# Reading the interface between a minibinder and the flavin reductase RutF

The target was RutF from Hyphomicrobiales, an NADH-FMN oxidoreductase of the flavin reductase (DIM6/NTAB) family. The site combined strand and loop residues with parts of helices, offering hydrophobic side chains, exposed backbone and positive charges.

Target sequence, possibly one domain of the protein: MTKPNHAAKSAQIAPFWEVLGERPIGFTVLTAAGDEPVGFVGLSVAHVSADPPLLSAALGPGNKAFGPIRRSGAFAVNFLSSRDDAIARTFMKKGASAAERFRPDDWETLATGSPTLSTAAGVFDCVVERVVELDHAKLLVGRVVASRTGKGGAPLVFFRGGLGVMAIQRSKDA

Starting minibinder, 74 residues: SYTLDEIVDTLKSYGLILFYEEEGEKGIEALMFHKKNVNVAIYPLEDIYLYQRDFDLEMMTAEQLLEEVKEEFG

Predicted starting complex, target first:
Amino acid sequence: MTKPNHAAKSAQIAPFWEVLGERPIGFTVLTAAGDEPVGFVGLSVAHVSADPPLLSAALGPGNKAFGPIRRSGAFAVNFLSSRDDAIARTFMKKGASAAERFRPDDWETLATGSPTLSTAAGVFDCVVERVVELDHAKLLVGRVVASRTGKGGAPLVFFRGGLGVMAIQRSKDA
Amino acid sequence: SYTLDEIVDTLKSYGLILFYEEEGEKGIEALMFHKKNVNVAIYPLEDIYLYQRDFDLEMMTAEQLLEEVKEEFG
């Protein structure tokens, strides 16, 4: 029986997934150029800095997008809107083909050649600044080199396995 | 095809732990299980099965889910 080097913490630890599952997430898709375009649902996209404009995103070790991202040195982050529900579901679906996900009329490019979704609520087009290797993940740090806001539409939100939209409460009028 | 009870029993046999259950008027609406870096969510009324390993999410069939869990933890 050994004492810790500092005061012991007695905090209760809830299961990781139980806590994380209570966070609603703006639904994002990361995309990159390759022999065929690639993309995946971005569950970990975070703002790192506005100036310089940096984002982070993590990938699992078996994520097939990592090779294309490393080769191109680039990726895009697409914040989907309510107009994009059908496209969002193709990126969630196991085994969906590149042809299903990347219909030419839906995608364009900005600066890096990474596919960017024309109907998205917003897009960041990034060059890879850094890759941090962890035992169970690769953490991308991307520098934004081009961006676009979309026109209208409610942001698409992911929460407890569901896709929905957000209503902003302005309760002073009740 | 699999019944919900068969799916649940199989997940538990691989050591996944139920941590969230939502029940409504039409029965069980959501079940969520965890083991290590994996989160499984089941929405029986919609026939939706989600497999998440850390940052990677896939929607699949019940058969695919059970295969995935067996490969990960079997």

In the starting complex, the binder's first three strands faced target W17 and the loop around R160. Its fourth and fifth strands met target L43, M92, K94 and F158, and the loop between them reached target A58 and L59.

All structures and binding outcomes here were computed, not measured. Each design was built from and compared with the baseline, meaning the best design up to that point.

## The R160 loop and the A58 patch

The Y20→Q + V38→M variant looked like a worse binder than the baseline in the prediction. Binder Y20, on the first strand, had lain against target R160 and hydrogen-bonded to it, whereas glutamine rested on target E18. On the third strand, M38 lost the backbone hydrogen bond that V38 had made to target W17, and binder K36 lost its own. Either disturbance could have accounted for the decline.

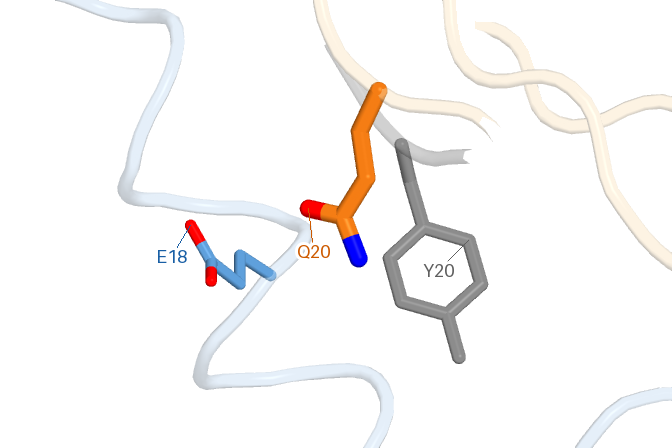
Y20→Q beside target E18, with the old binder laid onto the new pose, the old side chain in gray, the new one in orange and the target in blue. In every panel, a dashed line is a polar contact in that particular model; the text counts only contacts that most of the models share.

For Y20→H + F55→I + E68→A against RutF, the computed effect was about nil. Histidine only grazed target R160, although binder E22 gained a salt bridge to it. In the loop, I55 kept target A58 and L59 but gave up S44 and A137, while A68, on the second helix, lost the salt bridge to target K94. Either the lost contacts mattered little or gains offset them. The baseline stayed.

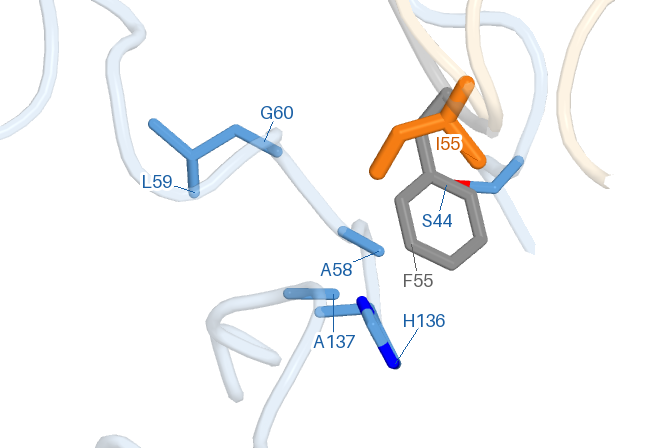
F55→I among target S44, A58, L59, G60, H136 and A137.

## The hydrophobic patch around M92 and neighboring K94

Y20→L + L50→K gave a far worse predicted binder. No reliable pose emerged, so only the old contacts could be read. Binder L50, on the fourth strand, had sat against target M92 and G161, where a lysine would probably have had to shed water without finding a countercharge. Leucine at binder position 20 also lacked a group to replace tyrosine's hydrogen bond to target R160.

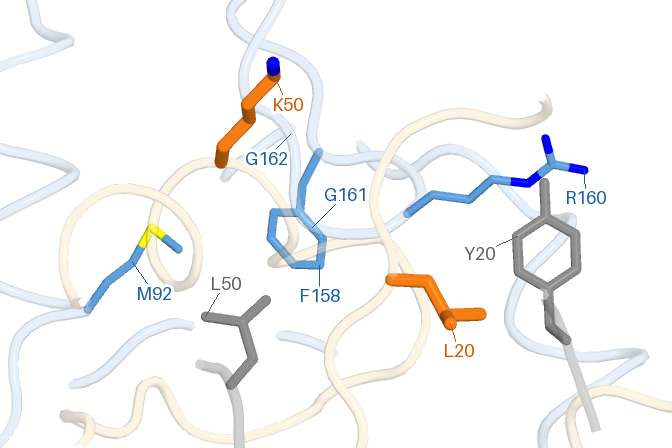
L50→K and Y20→L, with the variant laid onto the earlier pose, near target M92, F158, R160 and G161.

The L50→Q + E58→K variant was modelled as a much poorer binder than the baseline. It too could not be placed with confidence. Binder E58, on the fifth strand, had formed a salt bridge with target K94, so reversing its charge plausibly turned attraction into repulsion. Glutamine also made binder position 50 polar, and the two costs could not be separated.

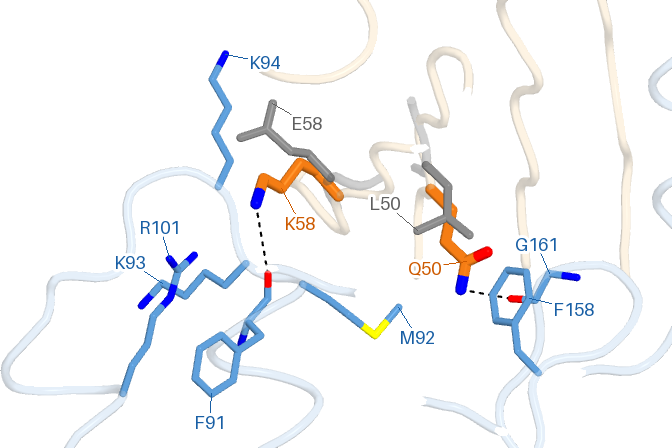
E58→K and L50→Q with target M92, K94, R101, F158 and G161.

N37→W + E58→L + Q64→L was predicted to be strongly unfavorable against RutF. The binding arrangement was left uncertain. Binder N37, in a loop, had only brushed target W17 and H136, and Q64, on the second helix, had hardly reached target K94. Losing the E58 salt bridge was the obvious suspect, although a bulky tryptophan might have caused trouble of its own.

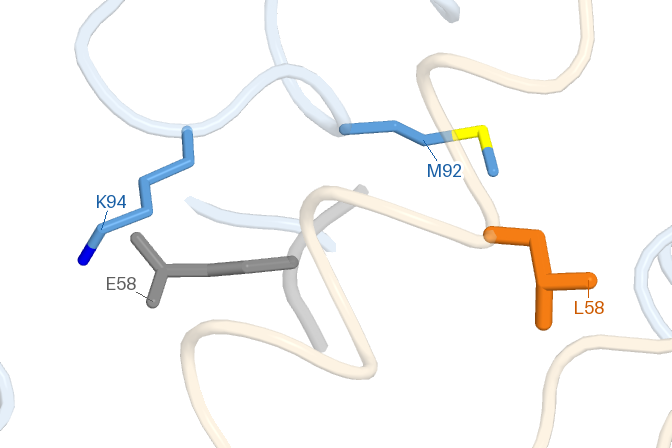
E58→L near target M92 and K94, with the variant laid onto the earlier pose.

N37→I + L57→K + M60→F made for a much weaker binder in the calculation. There was no trustworthy pose to inspect. Binder L57, on the fifth strand, had nestled among target L43, M92 and F158, and loop residue M60 had leaned on target K94. A charge among those hydrophobic side chains seemed the likeliest problem, but L57→K was not tested alone.

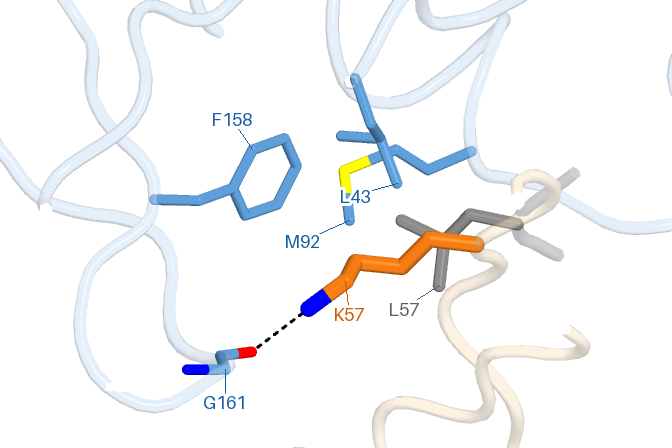
L57→K with target L43, M92, F158 and G161.

## The binder loop facing A58 and L59

The D54→E + Q64→I variant looked neither better nor worse than the baseline in predicted binding. Binder E54 kept the negative charge and remained peripheral, skimming target H136 as well as W17. Binder I64 made fuller contact with target K94 than glutamine had, yet that brought no net benefit. Neither substitution was kept.

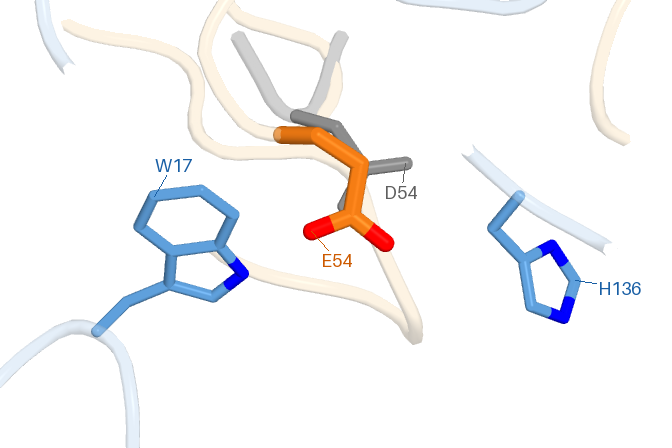
D54→E beside target W17 and H136.

Against RutF, F55→V + E68→S was computed to be favorable, and it became the baseline. Binder V55 still touched target S44, A58 and L59 but no longer A137, and S68 gave up the salt bridge to target K94. Those losses did not explain the gain. A compact, branched side chain may simply have fitted the loop more comfortably than a ring, though serine's share was unknown.

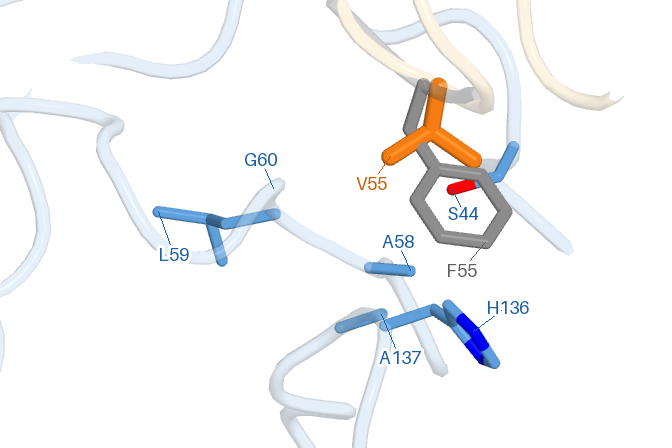
F55→V among target S44, A58, L59, G60, H136 and A137.

## The strands spanning W17, R160 and M92

F19→Y + H34→Y + Y43→W produced a better predicted binder, and all three were carried forward. On the first strand, Y19 kept the contacts with target W17 and E18, and on the second, Y34 kept target P15 and W17. On the third, W43 retained the hydrogen bond to the backbone of target R160 and lost the one to G161, but covered G162 as well as G161. Binder Q64 lost its packing against target K94. Glycines leave backbone exposed, which may have suited the broad indole ring, although the tyrosines could equally have contributed.

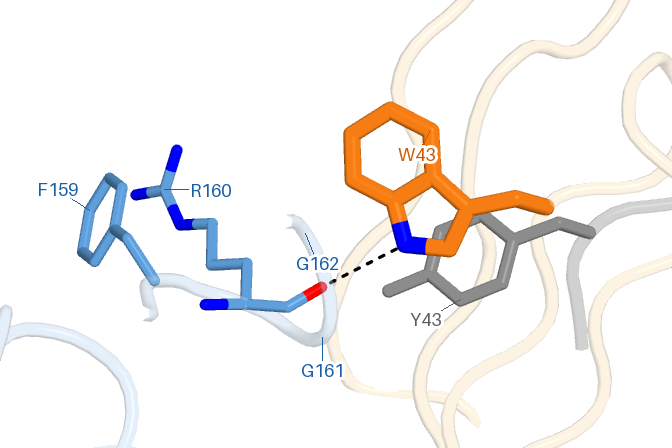
Y43→W against target F159, R160, G161 and G162.

The M32→K + I48→L variant came out far below the baseline in predicted binding. Binder M32, on the second strand, had rested against target R160, whereas lysine merely brushed target W17. On the fourth strand, L48 lost the faint contact that I48 had made with target R89. The pose shifted, separating binder Y20 from target R160 and binder Y34 from target P15, and new contacts with target V41, P61 and F158 did not compensate. Repulsion between the lysine and R160 was a reasonable explanation.

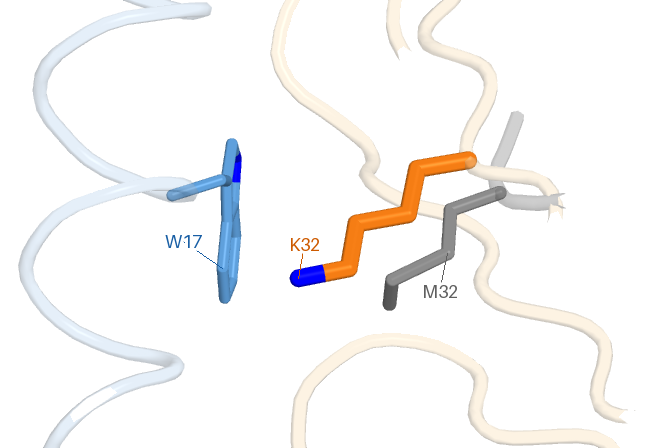
M32→K near target W17, with the old binder laid onto the new pose.

The prediction for Y34→F + L50→E + L57→K against RutF was heavily unfavorable. No dependable complex was obtained. Binder position 34, which had faced target P15 and W17, lost only a hydroxyl. Both leucines, however, had covered target M92 and F158, and charging them probably did more harm. An acid at position 50 had now appeared in a poor design, just as a base and an amide had.

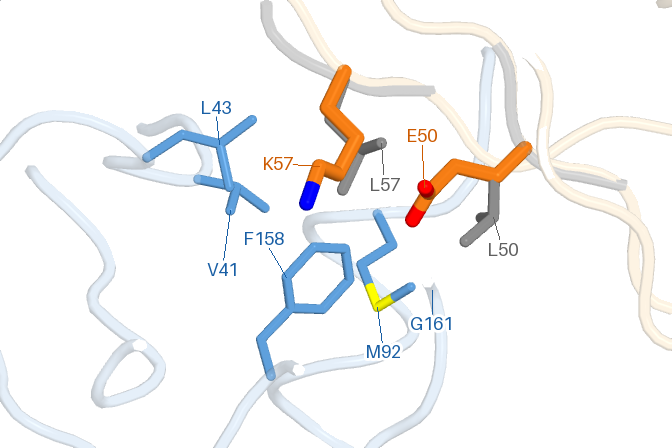
L57→K and L50→E, with the variant laid onto the earlier pose, near target V41, L43, M92, F158 and G161.

V38→A + E58→K yielded a far worse binder in the model. Binder V38 had only light contact with target W17 in this baseline, and alanine had no stable contact. Binder K58 still lay along target K94, but without the salt bridge and close to the positive target R101. The binder moved, and its Y20 and M32 came away from target R160, despite fresh contacts with target A14, H136 and F158. This fitted the idea that position 58 needed an acid.

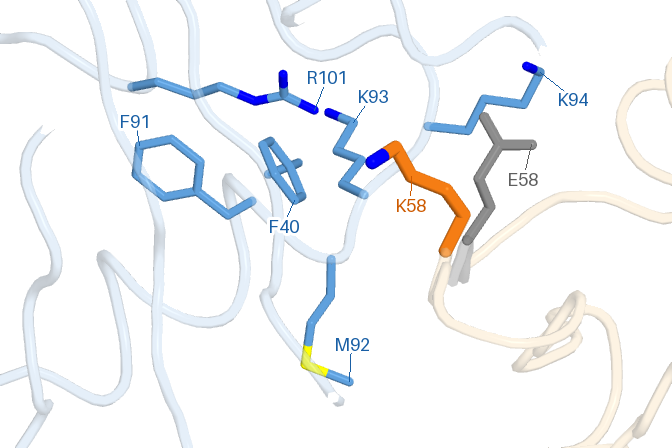
E58→K among target F40, F91, M92, K93, K94 and R101.

## Side-chain size at A58, G161 and L43

The Y19→H + V55→A variant was expected to bind less well than the baseline. Binder H19 preserved the contacts with target W17 and E18. Binder V55 had reached both A58 and L59 of the target, while alanine reached only A58, and added packing of binder D56 against target N63 did not rescue the design. Alanine was perhaps too small, though the smaller ring at position 19 could also have cost something.

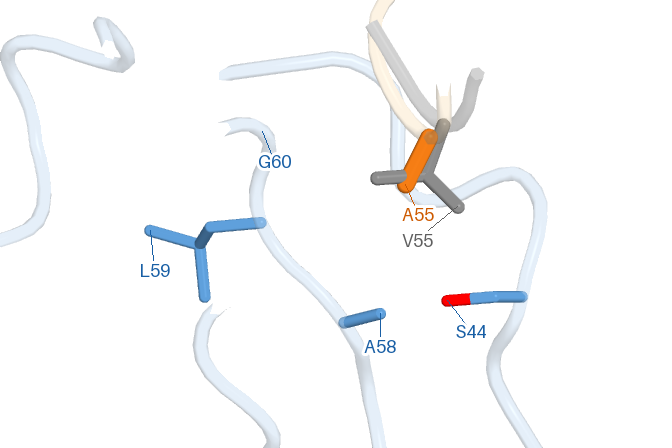
V55→A beside target S44, A58, L59 and G60.

A41→I + S68→E was favorable for predicted binding to RutF, and both entered the baseline. On the third strand, binder A41 had scarcely reached target R160 and G161, whereas isoleucine packed against both, plausibly filling spare room. Binder E68 restored the salt bridge to target K94. Earlier designs had lost that bridge without a net penalty, which pointed toward isoleucine without isolating it.

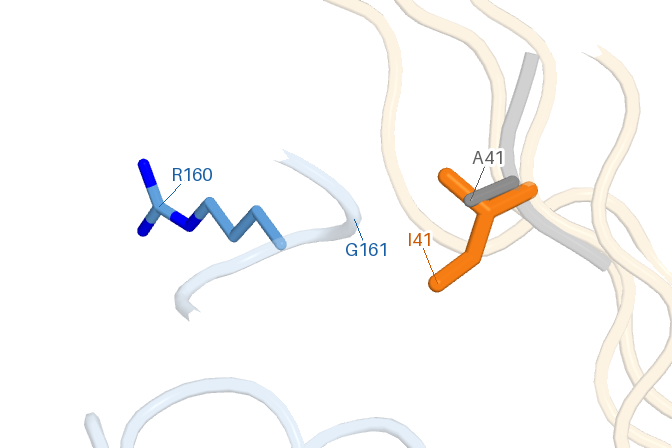
A41→I next to target R160 and G161.

Y20→M + L57→V + E68→F gave a worse predicted binder and was set aside. Binder M20 still touched target R160 but lacked the hydrogen bond. The shorter V57 contacted target V41 and L43, losing M92 and F158, and binder Q52 lost target L43. Binder F68 lay against target K94 with no charge to pair with it, and the bridge from binder E58 vanished too. A new salt bridge from binder E22 to target R160 apparently fell short of covering these losses.

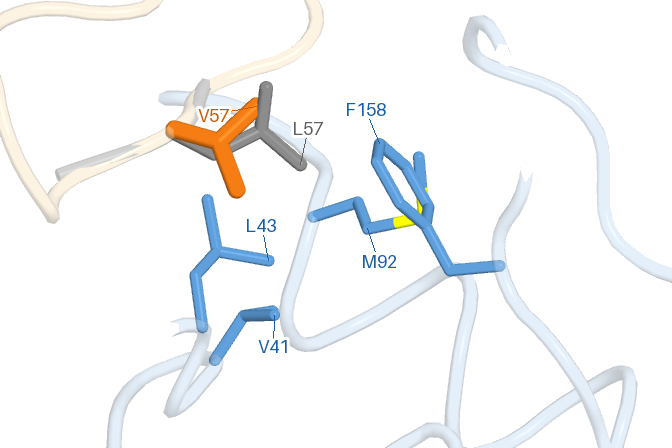
L57→V among target V41, L43, M92 and F158.

## The whole interface

The best design carried F19→Y + H34→Y + A41→I + Y43→W + F55→V, with position 68 back at its original glutamate. It was predicted to bind far better than the start, with a confidently modelled interface.

Final sequence: SYTLDEIVDTLKSYGLILYYEEEGEKGIEALMFYKKNVNVIIWPLEDIYLYQRDVDLEMMTAEQLLEEVKEEFG

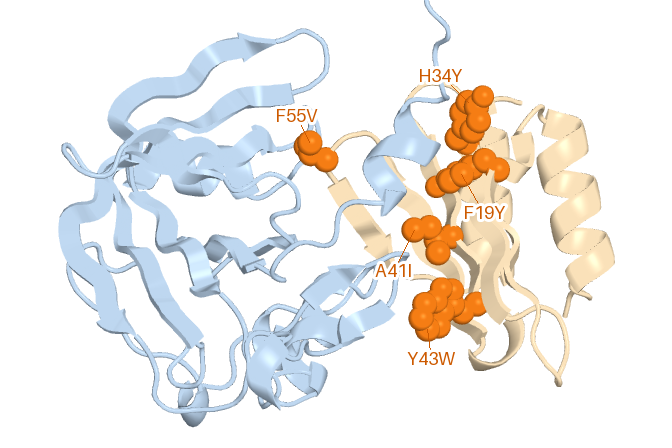
The whole final complex, with the target in pale blue, the binder in pale orange and the side chains that differ from the start as orange spheres.

Because substitutions always came in groups, the preferences at single positions remained inferences. The predictions favored leucines at binder positions 50 and 57 over the target's M92 patch, and glutamate at 58 facing target K94. Glutamate at 68 appeared more dispensable. Around the target's R160 loop, they favored a hydrogen-bonding tyrosine at binder position 20, uncharged packing from M32 and I41, and a broad aromatic at 43. Tyrosines at binder positions 19 and 34 suited the target's W17 region, and a small branched residue at 55 suited target A58 and L59.

The final interface also included backbone hydrogen bonds from binder M59 to target M92 and K94, and hydrogen bonds from binder D56 to target G60 and N63, though neither position was varied. The predictions disfavored designs with polar or charged residues at binder position 50, lysine at 32 or 57, loss of the acid at 58, or side chains trimmed to alanine at 55 or valine at 57.